Side chains at the interface of a HypA minibinder

The surface covered by this binder lay on HypA, a hydrogenase maturation factor, and took in the amino terminus, two helices bearing aromatic side chains, and an acidic loop. All structures and outcomes here were computed, not measured.

The target sequence: MHEYSIVASLIDLCEKEAKKHDAKAIKRLEIRVGRLSGIEIHFLEQCFDTFKEETICHDATLVVELCEVVLLCTSCHEQSVVSENHFICPKCHSEDVSMIGGQELHVKSIEIIEDVR

The starting 94-residue minibinder: HVSPETARKRHRRAMKVLRFMWNHIDQLRAAIAAAREKGRIAELMEDVKDVYAGIEYLERRSASWGDPVVAANIERAKRQLRGLYAELERKWNN

Computed backbone of the complex, before any changes:
């Protein structure tokens, strides 16, 4: 569980980006979160909405893109979206799979508001 | 140097953040009391550390405000979290 630390880092990043671009506010912050990241998305959203007050993010919308678990089968070389409890290739039923999606945690985009104060 | 209105708004919002975090501390207290397995105890140790990081973040943002009520409530939250962590340590060693 790292939702408080993640929110603090997101706001700090937004403030750095706003300063770099001489922005007055952040409009939208989009992040990618994997199903297997261990992040409670609803709680992360509540933390952001609570902590964003009195920051560059006070009017920002946090948008979370949930990323599915994606397997690469090393036997048949196919990629498949699977449920988080099934690490078997659904096409050839091999157990020789690598997870290539589902653990994401990163910023996708930051949308700023420039010179509008 | 901020207006009295701005000072009052940031005070109220900081107290809102503290209430949000206290609700979570209360939930952790119940979960810690119920925890039996070392895997669960280790998870709760990480949870307490993250809540503490959230309090430290609020502390850093409010450090220059000269607001003794906010500062006192931050210290109170820290004491509660340290107490919960000590309880988890006792469970871990038993």
């Amino acid at each position: 569980m790292h939702e408080y630390s993640i929110v603090a880092s997101l706001i700090d990043l937004c403030e750095k980006e706003a300063k770099k671009h001489d922005a007055k506010a952040i409009k939208r912050l989009e992040i990618r979160v994997g199903r297997l990241s261990g992040i409670e998305i609803h709680f992360l959203e509540q933390c952001f909405d609570t902590f964003k007050e009195e920051t560059i993010c006070h009017d920002a919308t946090l948008v979370v893109e949930l990323c599915e678990v994606v397997l690469l089968c090393t036997s048949c070389h196919e990629q498949s979206v699977v449920s988080e409890n099934h690490f078997i290739c659904p096409k050839c039923h091999s157990e020789d799979v690598s997870m290539i999606g589902g653990q994401e945690l990163h910023v996708k985009s930051i949308e700023i508001i420039e010179d509008v104060r | 140097h901020v207006s009295p209105e701005t000072a009052r708004k940031r005070h109220r919002r900081a107290m809102k953040v503290l209430r949000f975090m206290w609700n979570h501390i209360d939930q952790l207290r119940a979960a810690i009391a119920a925890a039996r397995e070392k895997g669960r105890i280790a998870e709760l140790m990480e949870d307490v550390k993250d809540v503490y990081a959230g309090i430290e973040y609020l502390e850093r943002r409010s450090a220059s405000w000269g607001d003794p009520v906010v500062a006192a409530n931050i210290e109170r939250a820290k004491r509660q979290l340290r107490g919960l962590y000590a309880e988890l340590e006792r469970k871990w060693n038993n």

The binder's first helix ran from the acidic loop across the aromatic patch, while its second reached from the target's amino terminus back to that loop. Each variant was compared with the reference, meaning the best design up to that point.

When introduced into this binder, p.Asp50Thr greatly impaired predicted binding. Asp50, on the second helix, had hydrogen-bonded to the backbone of target Glu3, Tyr4 and Ser5, and to the Ser5 side chain. With threonine, the binder could not be placed reliably. A carboxylate suits the exposed amides at the start of a helix, and a short, neutral side chain probably could not cap them.

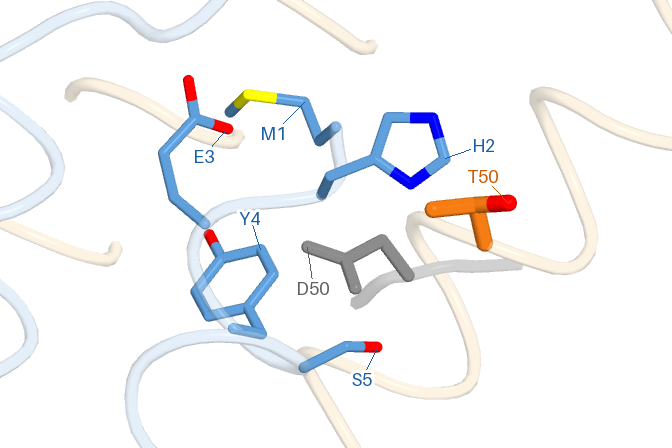
Binder p.Asp50Thr, with the old side chain gray, the new one orange, and target Met1 through Ser5 blue. Here and below, any dashes link polar atoms that lie close in one sampled model; the discussion ignores those that don't recur across predictions.

Against the reference, p.Lys9Arg was predicted to bind better. Lysine at this first-helix position had made no consistent contact, whereas arginine formed a salt bridge with target Glu54, perhaps because its broad guanidinium group met the acidic loop more easily. This variant became the reference.

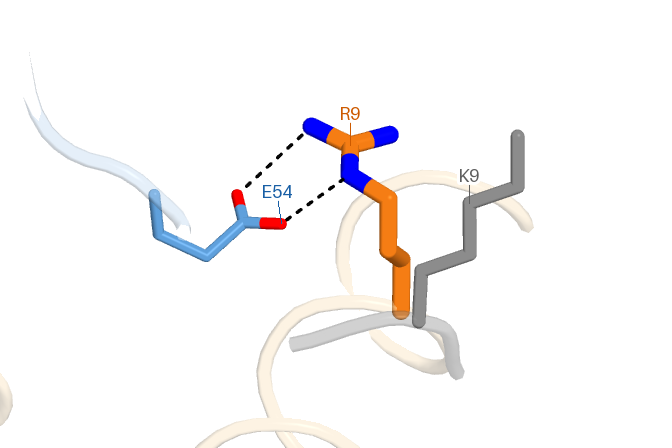
Binder p.Lys9Arg beside target Glu54.

With p.Arg9Asn, modelled binding weakened. The salt bridge to target Glu54 disappeared, and asparagine, presumably too short and lacking the charge, found no lasting partner. Arg9 stayed.

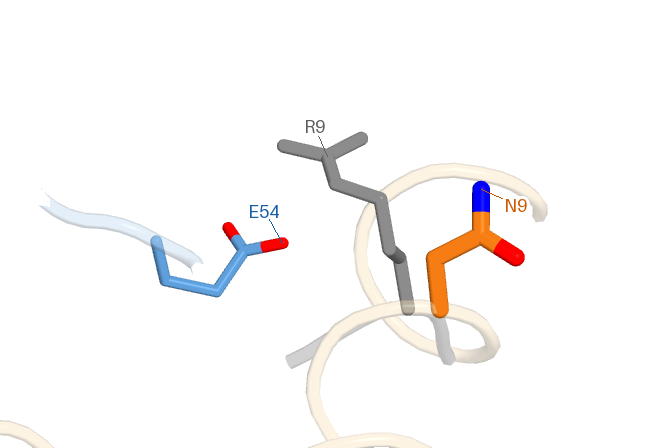
Binder p.Arg9Asn beside target Glu54.

Predicted affinity following p.Tyr57Lys turned out far lower. Tyr57, on the second helix, had rested against target Ala8 and Phe51, and lysine left no dependable binding arrangement. Trading a flat ring for a flexible, charged chain probably suited this nonpolar patch poorly.

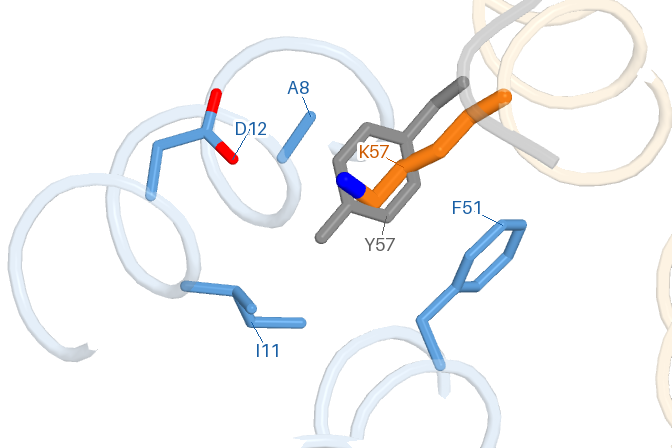
Binder p.Tyr57Lys with target Ala8, Ile11, Asp12 and Phe51.

Placed in the first helix, p.Phe20Met severely impaired computed binding. Phenylalanine had nestled among target Tyr4, Phe43, Gln46, Cys47 and Thr50. Methionine kept only Tyr4 and Thr50, and binder His24 and Asp47 both lost touch with target Met1. Being hydrophobic was apparently insufficient without the ring's shape.

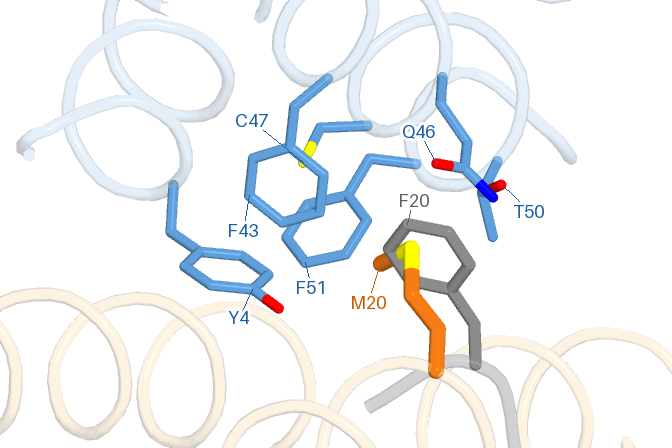
Binder p.Phe20Met among target Tyr4, Phe43, Gln46, Cys47, Thr50 and Phe51.

Compared with the reference, p.Phe20Tyr was predicted to be far worse. Tyrosine hydrogen-bonded to target Gln46 and still met Phe43, but gave up Tyr4, Cys47 and Thr50. Binder Arg13 also parted from target Glu54, and binder His24 from target Met1. The added hydroxyl may have kept the ring from seating as before, and Phe20 was retained.

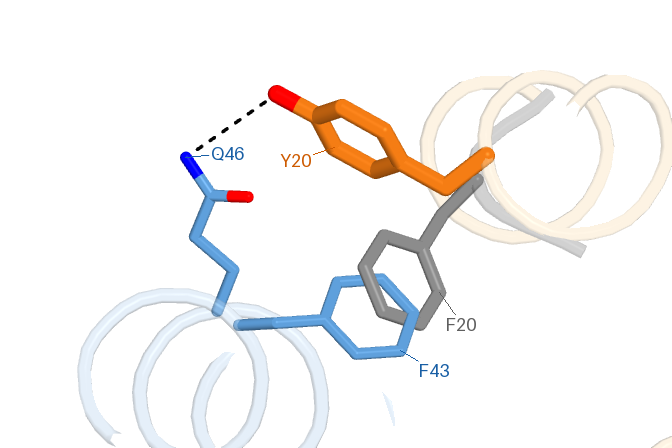
Binder p.Phe20Tyr with target Phe43 and Gln46, the old binder superimposed on the new pose.

With p.Phe20Met + p.Asp50Tyr, expected binding weakened sharply, and no reliable complex emerged. The pair removed both the ring on the target's aromatic patch and the carboxylate at its amino terminus. Methionine had already been costly alone, so the tyrosine's share could not be separated.

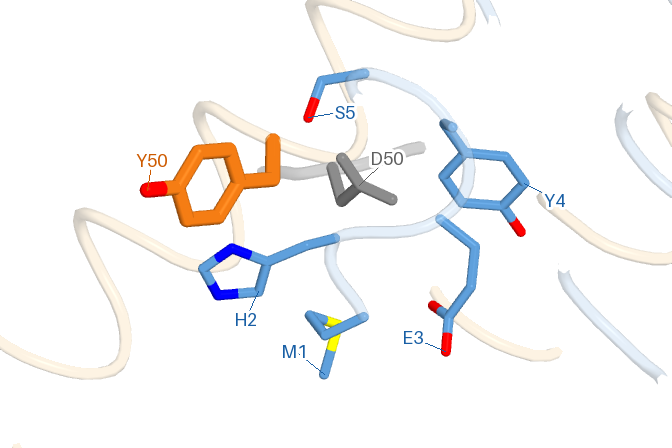
Binder p.Asp50Tyr with target Met1 through Ser5.

Computed affinity following p.Tyr57Trp turned out higher. Tryptophan kept the contacts with target Ala8 and Phe51, extended to Ile11 and Thr55, and hydrogen-bonded to Asp12, although binder His24 lost target Met1. The larger indole seemed to cover the patch more fully while offering its NH to the neighboring acid. Trp57 was carried forward.

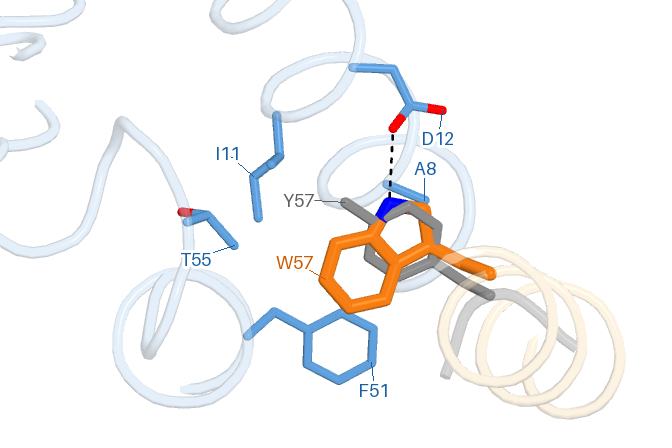
Binder p.Tyr57Trp with target Ala8, Ile11, Asp12, Phe51 and Thr55.

When introduced together, p.Glu46Asp + p.Asp50Thr greatly impaired predicted binding, leaving the binder's placement uncertain. Glu46, on the second helix, had only grazed target Met1 and His2. Loss of the hydrogen bonds from binder Asp50 was the likelier cause, since threonine alone had done similar damage earlier.

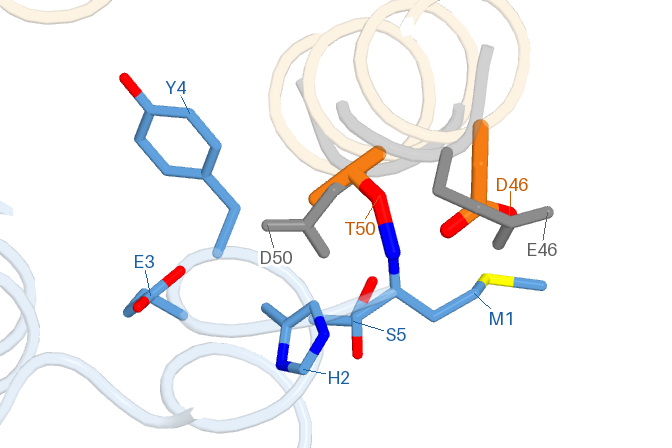
Binder p.Glu46Asp + p.Asp50Thr with target Met1 through Ser5.

Set against the reference, p.His24Phe + p.Asp50Leu came out far worse in the prediction, with no trustworthy docking. His24, on the first helix, had hydrogen-bonded to target Tyr4 and leaned on Phe43. Neither new side chain could form hydrogen bonds, but neither mutation was tried alone, so the blame could not be divided.

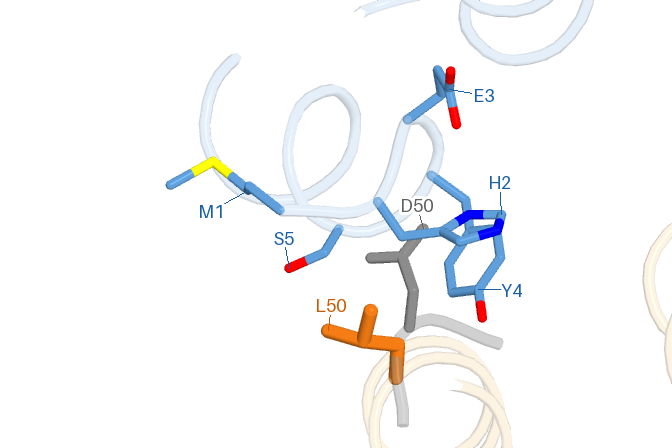
Binder p.Asp50Leu with target Met1 through Ser5.

With p.His24Thr, modelled binding improved. Threonine preserved the packing and hydrogen bond with target Tyr4, and touched target Met1 in place of Phe43. A compact hydroxyl-bearing residue may have fitted this corner more comfortably. Thr24 joined the reference.

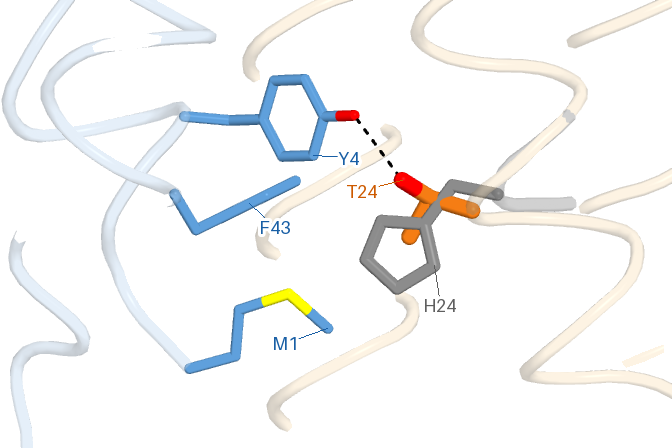
Binder p.His24Thr with target Met1, Tyr4 and Phe43.

Predicted affinity after p.Val51Gln was much lower. Both residues lay against target Tyr4, but other links from the second helix vanished: binder Asp47 and Asp50 each lost an interaction with target Met1, and binder Arg60 lost its salt bridge to target Asp12. The longer, polar glutamine plausibly disturbed a snug fit.

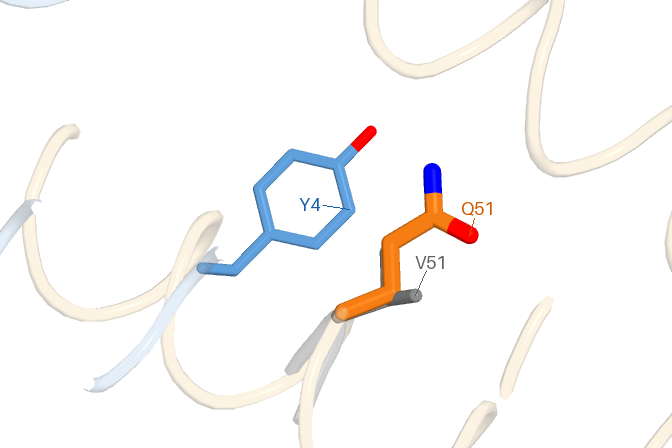
Binder p.Val51Gln beside target Tyr4.

Introduced into the second helix, p.Asp47Lys had essentially no effect on computed binding. Aspartate had touched target Met1 and hydrogen-bonded to its backbone. Lysine did neither, and binder Asp50 also lost that neighbor, suggesting that these contacts contributed little. The reference kept Asp47.

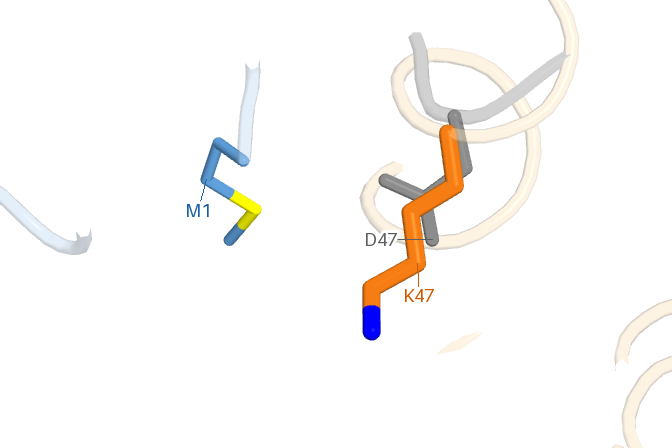
Binder p.Asp47Lys beside target Met1.

Relative to the reference, p.Gly54Tyr was predicted to bind far worse. This second-helix glycine had just brushed target Tyr4 and Phe51. Tyrosine pressed against both, but the binder shifted. Although its Trp57 gained packing with target Asp12, its Arg9 and Phe20 lost packing with target Glu54 and Phe43 respectively, and its Asp50 lost a hydrogen bond to the target's Glu3 backbone. The ring probably acted as a wedge.

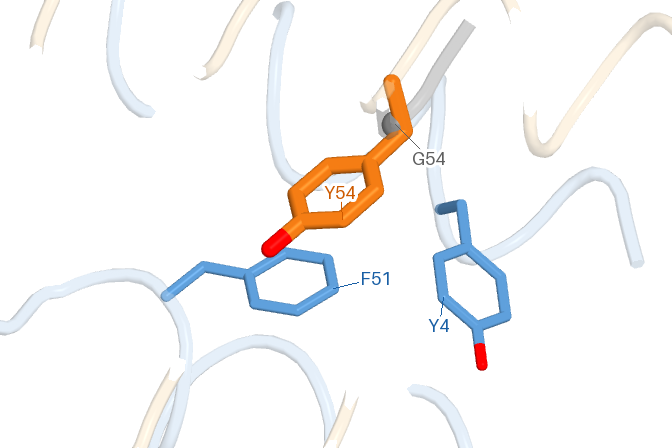
Binder p.Gly54Tyr with target Tyr4 and Phe51.

With p.Ala53Asn, expected binding held steady. A marginal contact between the second helix and target Ser5 became a hydrogen bond, which perhaps only repaid the cost of displacing water. The mutation was not kept.

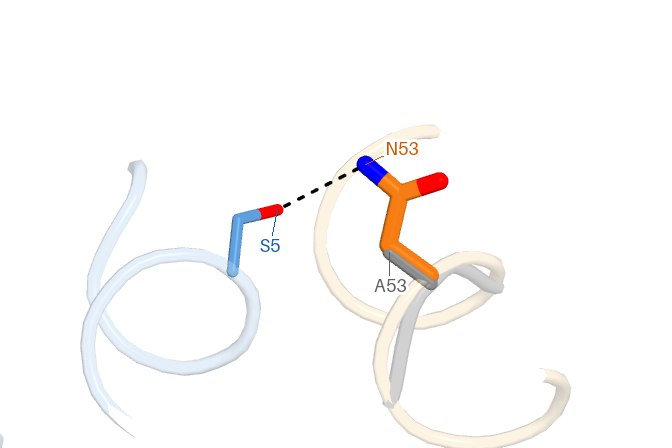
Binder p.Ala53Asn beside target Ser5.

Modelled affinity following p.Gly54Ile turned out far lower, and no convincing complex remained. As with tyrosine, the likely difficulty was bulk where the binder's helix passed close to target Tyr4 and Phe51.

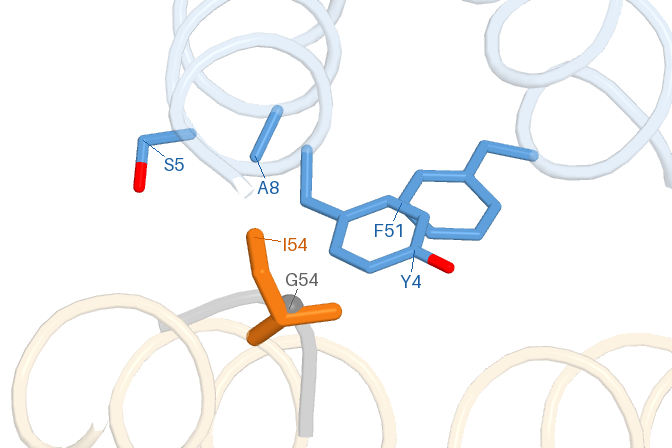
Binder p.Gly54Ile with target Tyr4, Ser5, Ala8 and Phe51.

When introduced into the first helix, p.Arg13Ala + p.Met21Ala improved predicted binding. Ala13 still lay against target Glu53 and Glu54, without arginine's salt bridges, while Ala21 only skimmed target Tyr4, where methionine had engaged both Tyr4 and Phe51. Binder Lys16 gained contact with target Glu53, and the backbone of binder Phe20 hydrogen-bonded to target Tyr4, though binder Arg60 lost its bridge to target Asp12. These contacts did not readily explain the gain. Smaller side chains may have let the helix settle, but neither mutation could be credited alone. Both entered the reference.

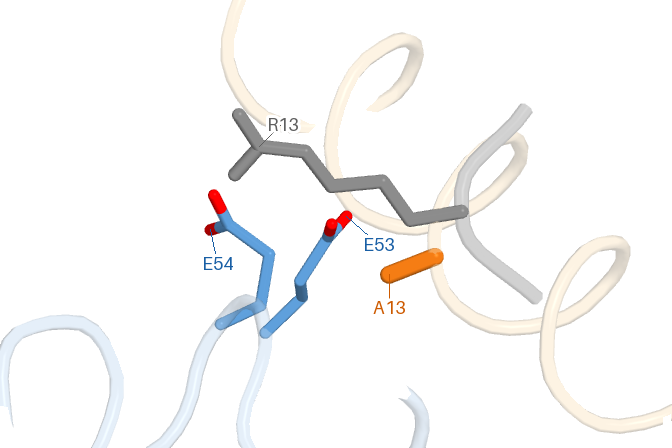
Binder p.Arg13Ala with target Glu53 and Glu54.

Against that reference, p.Asp47Gly was predicted to be about equivalent. Glycine scarcely reached target Met1, which aspartate had contacted, while binder Leu28 picked up a contact there. The side chain at position 47 again seemed dispensable, and the reference stood.

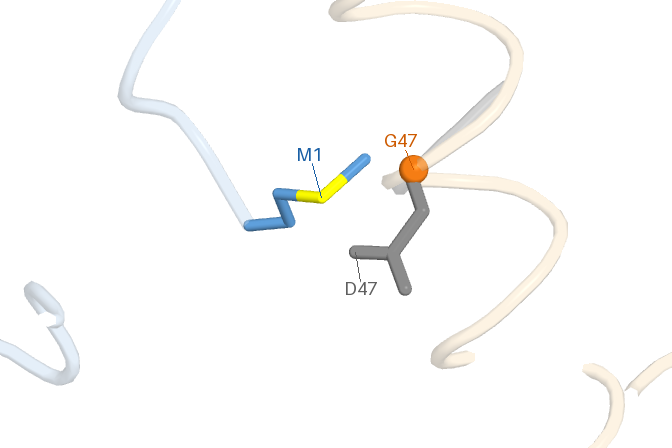
Binder p.Asp47Gly beside target Met1.

The best design overall therefore carried p.Lys9Arg + p.Arg13Ala + p.Met21Ala + p.His24Thr + p.Tyr57Trp. It was predicted to bind far better than the start, with a confidently modelled interface.

Its sequence: HVSPETARRRHRAAMKVLRFAWNTIDQLRAAIAAAREKGRIAELMEDVKDVYAGIEWLERRSASWGDPVVAANIERAKRQLRGLYAELERKWNN

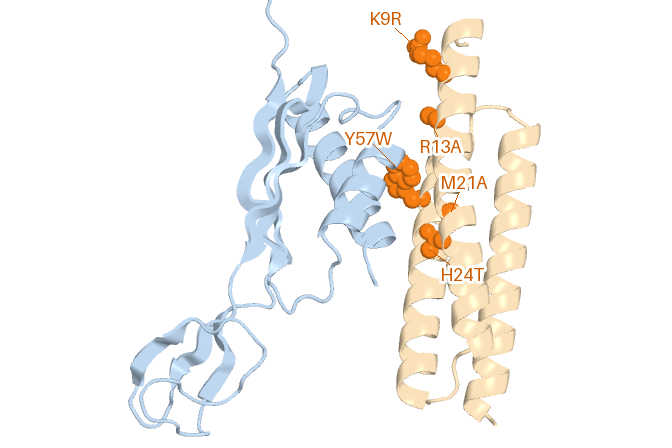
The whole final complex, with the target pale blue, the binder pale orange, and side chains that differ from the start as orange spheres.

Taken together, the predictions favored a binder with three main anchors: aspartate at position 50 to cap the target's first helix, phenylalanine at 20 among target Tyr4, Phe43 and Thr50, and an aromatic residue at 57, preferably tryptophan, over target Ala8, Ile11 and Phe51. Around these, they favored binder Arg9 facing target Glu54, binder Thr24 and Val51 against target Tyr4, and the pair of alanines at binder positions 13 and 21. Positions 47 and 53 tolerated the changes tried without benefiting.

The predictions argued against replacing the binder's Asp50, removing or hydroxylating its ring at 20, and putting lysine at 57 or glutamine at 51. They also disfavored bulk at binder position 54, where the target's aromatic patch appeared to need the room that glycine left.